The site on the bacterial twitching motility protein PilT posed a mixed chemical problem. Its helices and loops placed nonpolar side chains beside charged groups and exposed backbone, so a binder had to cover greasy surface without stranding polar atoms.

Target sequence: MRVLLDTHTFLWWISNDTRLSSRALEVISNGNNELLLSAASGWEIAIKVRLGRLQLPYEPERFIPEQLVINAIQSLPIKISHALHTYSLPIYHRDPFDRIIIAQAQLEGLPILTSDPQIAKYKVEIIW

Starting antibody Fv: VH: EVQLVQSGAEVKKPGESLKISCKGSGYTFTQYYIGWVRQMPGKGLEWMGIIFAYSSFTSYSPSFQGQVTISADKSISTAYLQWSSLKASDTAMYYCARTRFLPFYGLIFDYWGQGTLVTVSS VL: QSVLTQPPSVSGAPGQRVTISCTGSSSNIAGGAFVHWYQQLPGTAPKLLIYGNNKRPSGVPDRFSGSKSGTSASLAITGLQSEDEADYYCQSEDNKNYIQVFGGGTKLTVL

Predicted structure:
């Protein structure tokens, strides 16, 4: 299946974090699944590193693409239709990166691999 | 059990080359960084740089950029620290440490080698 | 020389509480970077003691604790024991340059 990782799920995977559920580990480890990371997650990471809220071993422009290759994760670009679709989303929370990821999941027909209860409020398939 | 075993102590003269080693075991070597840390006699710890064992990507502290070479051979789970021309000021204890990336907490050095004492004197 | 400032020494009697400070700047601790602590017993390699400001790895006694506030972090040791006599180092990241930085170290003497 094709699965969209939220930002935290991606970061937990590449750091071997124990907060990943057994179901999440099974999905990510299955070589038959296509793993996707949104460009919105890349943008969120860049902002958080700049603000000191996230610490990487080196520049995000080198580190993140390297991790995508190593982990066989494909990037999902943001189309203007994804961005405009956030207008139609109910306002359950204000995180603009989550809202773009949810919009992409709805328009591309993707489940989201996330533990975030705020994302679960939207009409998207959640895996966790 | 995670272990990092370093090569033995070295006594060298200024201008000589040296390559010391750090062999990891008890974990998947390619999933972690190896960091190198210098401790001059009676002094504190100084970060020298890291290598990601999978890709061999390296990053150096500015103080050590161009002064040393960090490398790895993932087929034998070994990282290296190398000087092309030693100076007396390179006399120190050199530690390797398994370096774990924690996205919200940064880099931590969770397991350390026993150290390699390098003595450079004429 | 040290980007992170620690007192050179602290002392305490057995059973007492001691604290060791680690003061940084806006490019590291005050900028939101996390602080980690290492114990180096005499003649041995450093050992990870505290990470992520206040988290203990498995096997570290709960009498060791960490905190962070503003520009400074603190390691607290309660119920001081003779085997706690060691050098203690804080470590953080300079976010702008992706440099790992250590404090100058604090020698703890148990009286």
């Amino acid at each position: 299946m094709r699965v969209l990782l939220d930002t935290h799920t991606f970061l937990w995977w590449i750091s071997n974090d124990t907060r990943l559920s057994s179901r999440a580990l099974e999905v990510i480890s299955n070589g038959n699944n296509e793993l996707l990371l949104s460009a919105a997650s890349g943008w969120e990471i860049a902002i958080k590193v700049r603000l000191g809220r996230l610490q990487l071993p080196y520049e995000p422009e080198r580190f993140i693409p390297e991790q995508l290759v190593i982990n066989a994760i494909q990037s999902l670009p943001i189309k203007i239709s994804h961005a405009l679709h956030t207008y139609s989303l109910p306002i359950y929370h204000r995180d603009p990166f989550d809202r773009i990821i949810i919009a992409q999941a709805q328009l591309e027909g993707l489940p989201i691999l996330t533990s975030d209860p705020q994302i679960a409020k939207y009409k998207v398939e959640i895996i966790w | 059990e995670v272990q990092l075993v370093q090569s033995g102590a070295e006594v060298k003269k200024p201008g000589e080359s040296l390559k010391i080693s750090c062999k990891g075991s008890g974990y998947t070597f390619t999933q972690y960084y190896i960091g190198w840390v210098r401790q001059m006699p009676g002094k504190g710890l100084e970060w020298m740089g890291i290598i990601f064992a999978y890709s061999s990507f390296t990053s150096y502290s500015p103080s050590f950029q161009g002064q040393v070479t960090i490398s790895a051979d993932k087929s034998i789970s070994t990282a290296y620290l190398q000087w092309s021309s030693l100076k007396a000021s390179d006399t120190a204890m050199y530690y390797c440490a398994r370096t774990r990336f924690l996205p919200f907490y940064g880099l931590i050095f969770d397991y350390w080698g026993q150290g390699t004492l390098v003595t450079v004197s004429s | 020389q040290s980007v992170l400032t620690q007192p050179p020494s602290v002392s305490g009697a057995p059973g007492q509480r001691v604290t060791i400070s680690c003061t940084g700047s806006s490019s590291n601790i005050a900028g939101g970077a996390f602080v980690h602590w290492y114990q180096q017993l005499p003649g041995t390699a450093p050992k990870l003691l505290i990470y992520g400001n206040n988290k203990r790895p498995s096997g570290v006694p709960d009498r060791f604790s960490g905190s962070k506030s503003g520009t400074s972090a603190s390691l607290a040791i309660t119920g001081l024991q003779s085997e706690d006599e060691a050098d203690y180092y804080c470590q953080s990241e300079d976010n702008k340059n992706y440099i790992q930085v250590f404090g100058g170290g604090t020698k703890l003497t148990v009286l």

No experimental measurements were used: structures and binding effects alike were computational predictions. The prefixes H: and L: mark the binder's heavy and light chains, and unprefixed residues belong to the target. Numbering is sequential along each chain.

## Trial 1

H:Phe101→Trp was paired with L:Glu93→Ser. In CDR-H3, the phenylalanine lay against Ile14, Ser15, Leu56, Pro57 and Phe63; the glutamate grazed Gln55 and Leu56. Were the binder to take on both, the predicted result would be improved binding, so they were carried forward.

Tryptophan kept those contacts and added a hydrogen bond to the Gln55 backbone, while serine only brushed Gln55. The indole NH, a donor that phenylalanine lacks, may have helped, as may removing a charge from the interface edge.

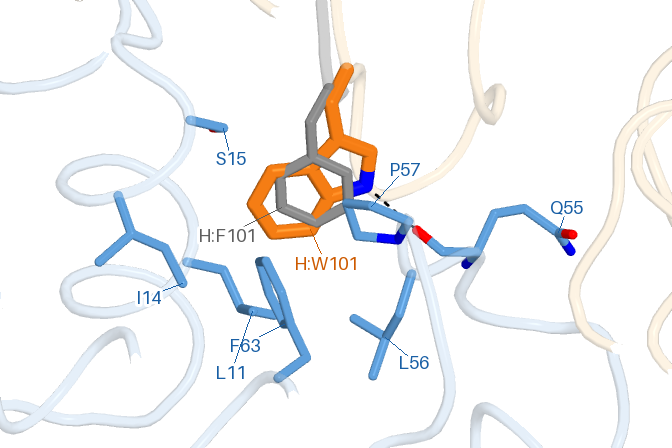
H:Phe101→Trp, old side chain gray and new orange, with target residues including Gln55, Pro57 and Phe63 in blue. These views use one predicted model apiece and draw its polar contacts as dashes; the description keeps to bonds found in a majority of the models.

## Trial 2

H:Gln31→Ser came with the reversal L:Ser93→Glu. The glutamine's backbone hydrogen-bonded to Asn16, and L:Ser93 lay near Gln55. Predicted binding afterward was worse than that of the best design so far.

The backbone bond survived, but H:Ser59 lost contact with Tyr58. Restoring glutamate plausibly cost some hydration without supplying a charged partner, although its effect was not isolated.

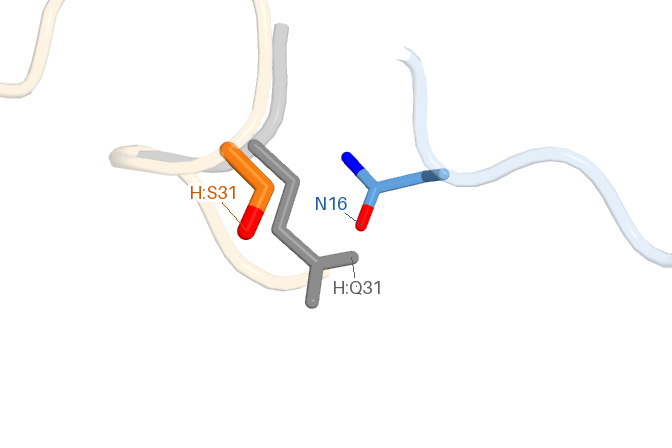
H:Gln31→Ser beside target Asn16.

## Trial 3

H:Pro103→Arg and H:Phe104→Ile altered neighbors in CDR-H3. The proline rested on Ser15 and shared a backbone-to-backbone hydrogen bond with Gln55; the phenylalanine contacted His8 and Leu54. In this variant, the binder's modelled hold on the target was far weaker.

No reliable bound structure emerged, so contacts could not explain the loss. Proline restricts backbone motion and may have held the loop in shape.

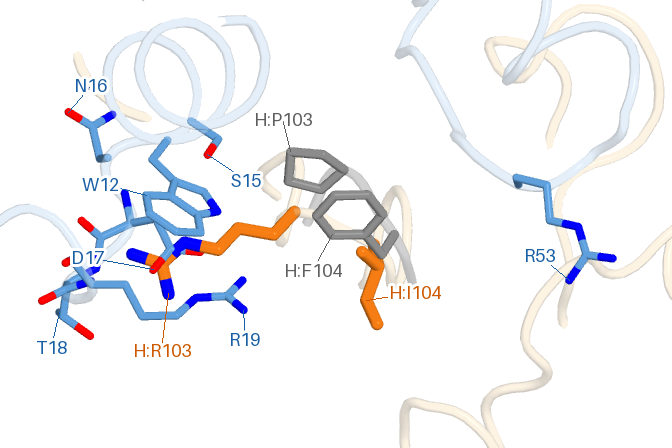
H:Pro103→Arg and H:Phe104→Ile, overlaid on the earlier design's pose, near target Trp12, Ser15 and Arg53.

## Trial 4

H:Pro103→His replaced the same proline beside Ser15 and Gln55, while L:Asn95→Gln lengthened a residue skimming Val49 and Arg50. Once these were introduced, the computed interaction weakened greatly.

The binder again could not be placed with confidence. A second large loss, with a different accompanying mutation, cast suspicion on removing the proline.

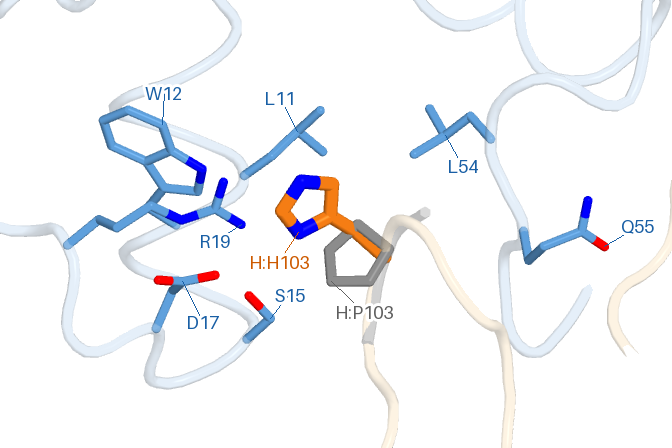
H:Pro103→His near target Leu11, Trp12, Ser15 and Gln55.

## Trial 5

H:Ser55→Trp replaced a hydrogen-bond partner of Glu66, and H:Pro103→Asp put an acid where proline had met Ser15 and Gln55. In their presence, predicted binding appeared sharply diminished.

The bound geometry was uncertain. Three chemically different proline replacements had fared alike, suggesting a need for its compact ring, though the bulky tryptophan could also have hurt.

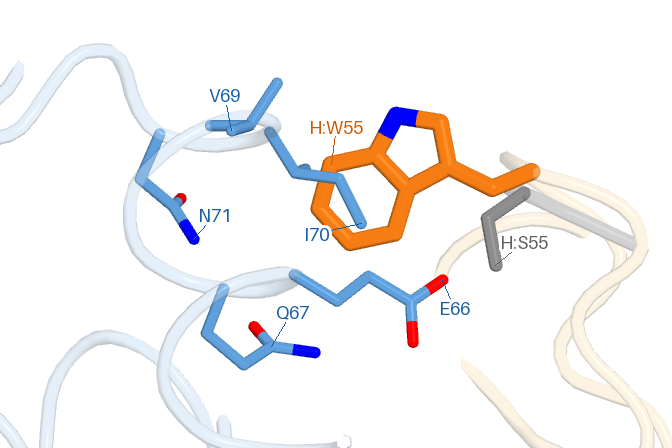
H:Ser55→Trp, overlaid on the earlier design's pose, near target Glu66 and Ile70.

## Trial 6

This trial looked at H:Phe57→Ser and L:Tyr98→Phe. The heavy-chain ring had covered Tyr58, Arg62 and Glu66, and the light-chain ring Tyr58, Glu59 and Pro60. The prediction was enhanced binding, and both were kept.

Serine hydrogen-bonded to Glu66, while L:Phe98 retained its predecessor's contacts and also reached Val49. A small hydroxyl group probably suited the charged helix face, and a plain ring the more nonpolar patch, but their contributions were not separated.

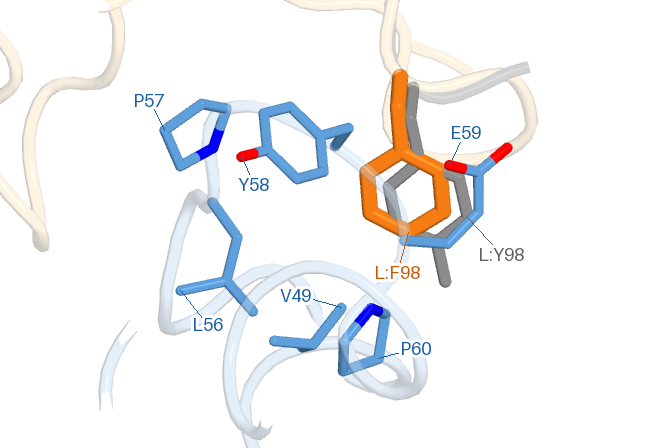
L:Tyr98→Phe among target Val49, Tyr58, Glu59 and Pro60.

## Trial 7

H:Phe52→Leu removed a ring from Ile70, and H:Phe104→Leu removed one from His8 and Leu54. Were the binder to adopt both, essentially no change in binding would be expected. Neither was kept.

H:Leu52 only grazed Gln67 and Ile70, and H:Leu104 Arg53 and Gln55. Losing close packing at no evident cost suggested that these rings were secondary contacts.

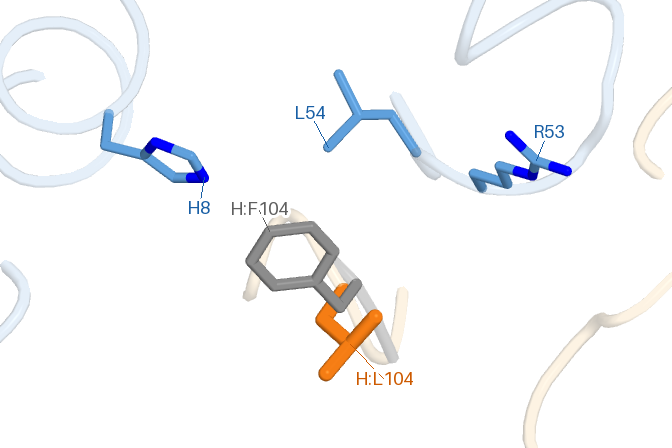
H:Phe104→Leu near target His8, Arg53 and Leu54.

## Trial 8

H:Ser59→Ile enlarged a residue lying against Tyr58, and L:Gly32→Ser added a side chain just within reach of Gly52. Computed binding after these mutations fell below that of the best design so far.

Isoleucine still met Tyr58 and serine hydrogen-bonded to the Gly52 backbone, but L:Phe98 lost Pro60. The added bulk may have disturbed nearby packing by more than the new bond repaid.

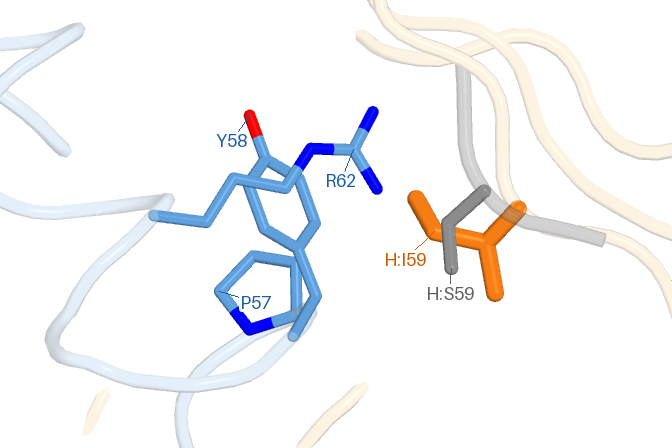
H:Ser59→Ile beside target Pro57, Tyr58 and Arg62.

## Trial 9

H:Ser57→Arg replaced the hydrogen-bond partner of Glu66, and L:Phe98→Leu the ring spanning Val49, Tyr58, Glu59 and Pro60. In this variant, the predicted hold on PilT was much weaker.

Arginine lay against Glu66 but also approached the like charge of Arg62, while leucine lost Val49 and Pro60. Repulsion and reduced packing probably outweighed the hydrogen bonds gained elsewhere.

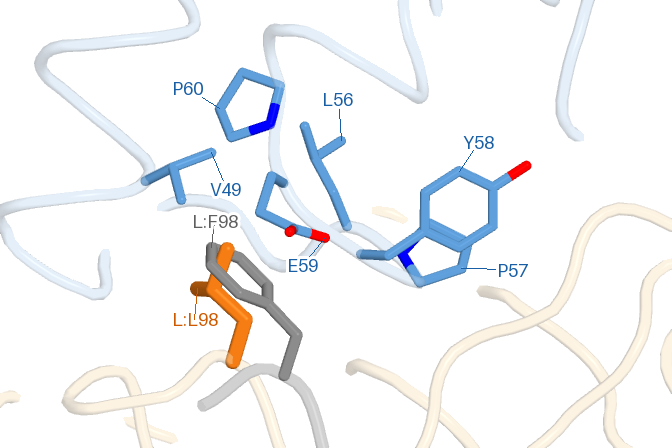
L:Phe98→Leu among target Val49, Tyr58, Glu59 and Pro60.

## Trial 10

H:Tyr33→Val shortened a residue touching Pro57. H:Trp101→His shrank the ring that met Ile14, Ser15, Leu56, Pro57 and Phe63 and bonded to Gln55. Once both were introduced, the modelled interaction weakened severely.

Valine made no lasting contact. Histidine kept the Gln55 backbone bond but lost Ile14 and Ser15, suggesting that the bond could not compensate for less nonpolar coverage.

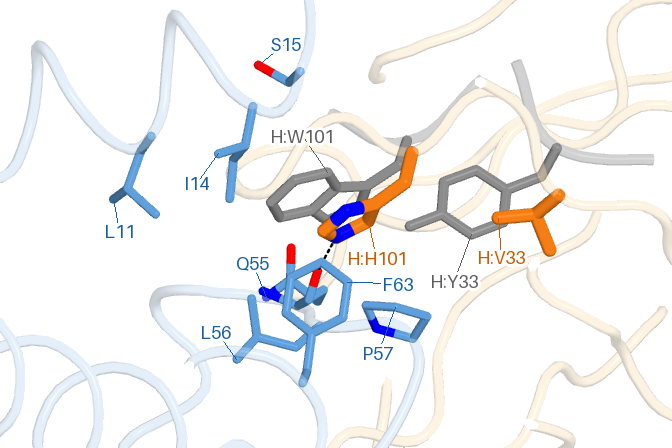
H:Trp101→His and H:Tyr33→Val with target Ile14, Ser15, Gln55, Pro57 and Phe63.

## Trial 11

H:Ser57→Pro removed the hydroxyl bonded to Glu66, and L:Gly32→Ser again altered the glycine skimming Gly52. With these present, computed binding appeared diminished.

Proline made only glancing contact with Tyr58, Arg62 and Glu66, while L:Ser32 again bonded to the Gly52 backbone. Losing the Glu66 bond was a plausible cause, but L:Ser32 had now accompanied two losses and could itself have been unfavorable.

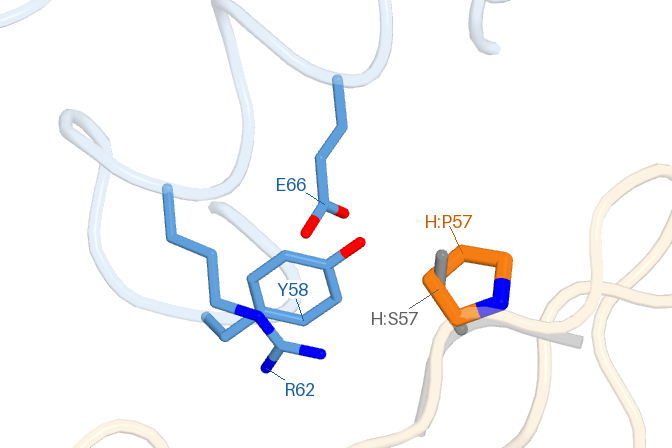
H:Ser57→Pro near target Tyr58, Arg62 and Glu66.

## Trial 12

Next came H:Thr58→Ser and L:Ala33→Gly, each removing a methyl group. The threonine's backbone hydrogen-bonded to Arg62, and the alanine brushed Gln55. The prediction was no appreciable effect on binding, and neither was retained.

Both contacts persisted, presumably because neither depended on the missing methyl groups.

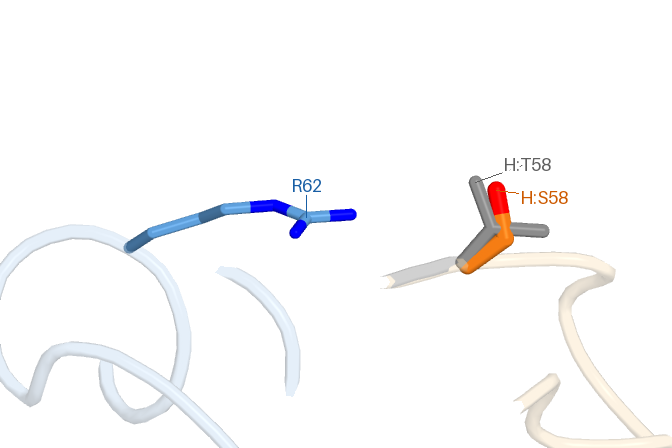
H:Thr58→Ser beside target Arg62.

## Trial 13

H:Trp101→Lys replaced the indole lodged among Ile14, Ser15, Leu56, Pro57 and Phe63, while L:Asn95→Leu changed a residue now grazing Gly52 and Gln55. Were the binder to take on these mutations, the expected result would be a large loss of binding.

Lysine engaged only Ile14, through packing and a bond to its backbone. Leucine settled against Gly52 and Gln55, but H:Gln31 lost Asn16. A flexible, charged chain was probably a poor substitute for a broad ring in this largely nonpolar spot.

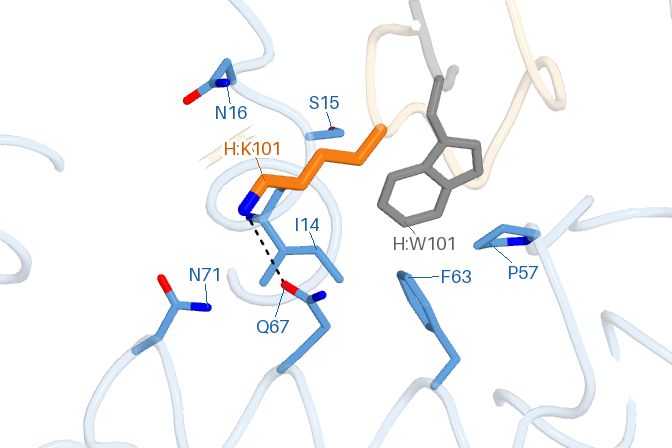
H:Trp101→Lys near target Ile14, Ser15, Pro57 and Phe63.

## Trial 14

H:Phe52→Tyr added a hydroxyl to the ring on Ile70, and H:Tyr105→Ile replaced a residue in marginal contact with Gln55. Predicted binding afterward was better than that of the best design so far, and both were carried forward.

Each position kept its contact, while H:Ile50 gained packing against Pro57 and H:Phe104 against Leu11. The direct contacts did not explain the improvement; a subtle settling of the loops might.

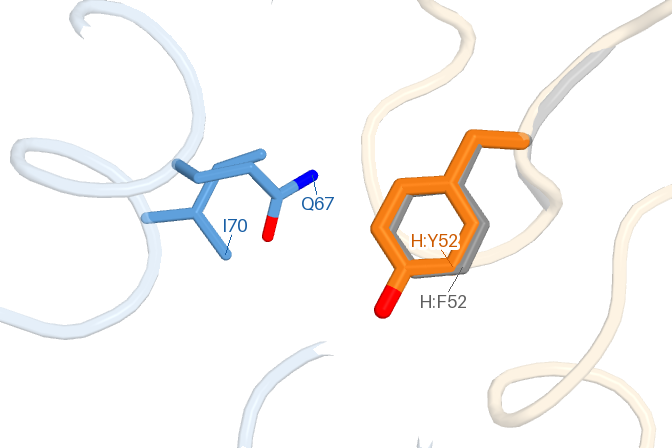
H:Phe52→Tyr beside target Gln67 and Ile70.

## Trial 15

H:Trp101→Leu removed the indole bridging Ile14 and Ser15 to Leu56, Pro57 and Phe63. L:Phe98→Tyr restored a hydroxyl to the ring on Val49, Tyr58, Glu59 and Pro60. In this variant, the binder's computed hold was weaker.

Tyrosine preserved those contacts, but leucine retained only Pro57 and Phe63 and lost the Gln55 backbone bond. That made leucine the likelier cause: nonpolar character alone seemed insufficient here.

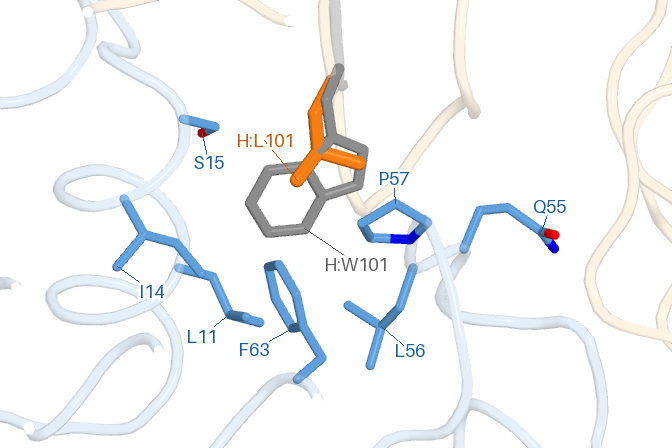
H:Trp101→Leu among target Ile14, Gln55, Pro57 and Phe63.

## Trial 16

H:Tyr54→Val trimmed a residue resting on Ile70, and H:Ser57→Thr added a methyl group to the partner of Glu66. In their presence, predicted binding appeared essentially unaffected, and the best design so far stood.

Valine still reached Ile70. Threonine kept the Glu66 bond and lay against Tyr58, consistent with either small hydroxyl side chain serving there.

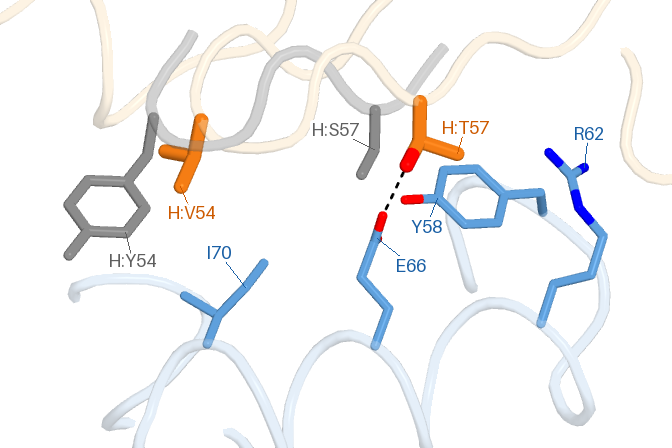
H:Ser57→Thr and H:Tyr54→Val with target Tyr58, Arg62, Glu66 and Ile70.

## Trial 17

This trial examined H:Thr58→Asp, where the backbone bonded to Arg62, and L:Gly31→Leu, at the fringe of Leu51 and Gly52. The prediction was about the same binding, and neither was kept.

Aspartate retained the backbone bond with no evident salt bridge, and leucine remained peripheral. Both side chains probably stayed largely in solvent.

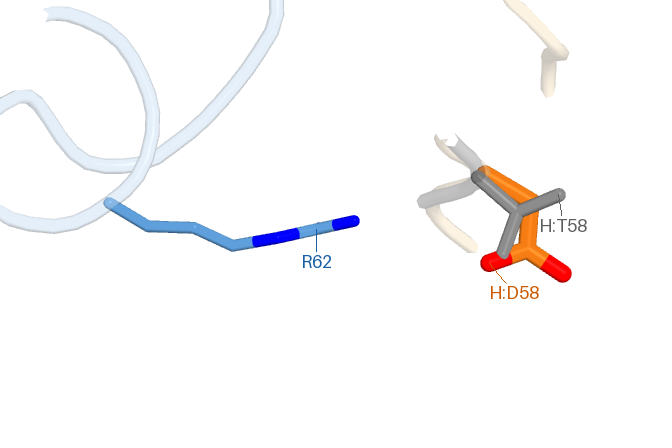
H:Thr58→Asp beside target Arg62.

## The best design and its lessons

The overall best came from trial 14: VH: EVQLVQSGAEVKKPGESLKISCKGSGYTFTQYYIGWVRQMPGKGLEWMGIIYAYSSSTSYSPSFQGQVTISADKSISTAYLQWSSLKASDTAMYYCARTRWLPFIGLIFDYWGQGTLVTVSS VL: QSVLTQPPSVSGAPGQRVTISCTGSSSNIAGGAFVHWYQQLPGTAPKLLIYGNNKRPSGVPDRFSGSKSGTSASLAITGLQSEDEADYYCQSSDNKNFIQVFGGGTKLTVL

It carried H:Phe52→Tyr, H:Phe57→Ser, H:Phe101→Trp, H:Tyr105→Ile, L:Glu93→Ser and L:Tyr98→Phe. Its interface was modelled with confidence, and its predicted binding was far better than that of the start.

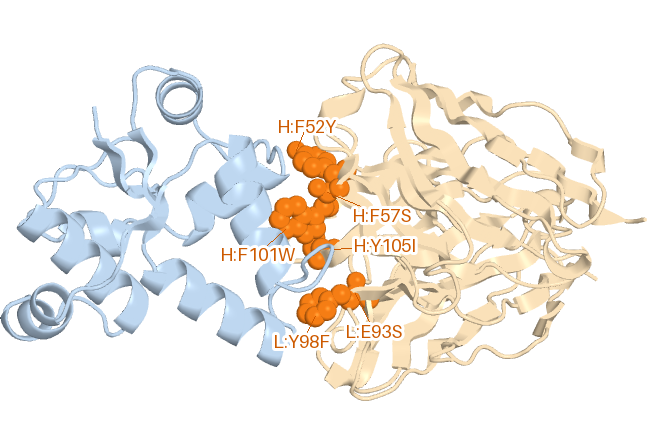
The final complex, with target pale blue, binder pale orange and side chains differing from the start as orange spheres.

Because mutations came in pairs, individual preferences remained inferences. The predictions favored an interface centered on CDR-H3, with tryptophan at H:101 to cover nonpolar surface and bond to the Gln55 backbone, and proline at H:103. They also favored phenylalanine at L:98 across Val49 and Pro60, and serine or threonine at H:57 facing Glu66. Serine at L:93 and the pair H:Tyr52 and H:Ile105 accompanied gains, while H:54, H:58 and H:104 tolerated some substitution. The changes to avoid, on these predictions, were replacing H:Pro103, putting a smaller or charged residue at H:101, removing the ring at L:98, and bringing positive charge close to Arg62.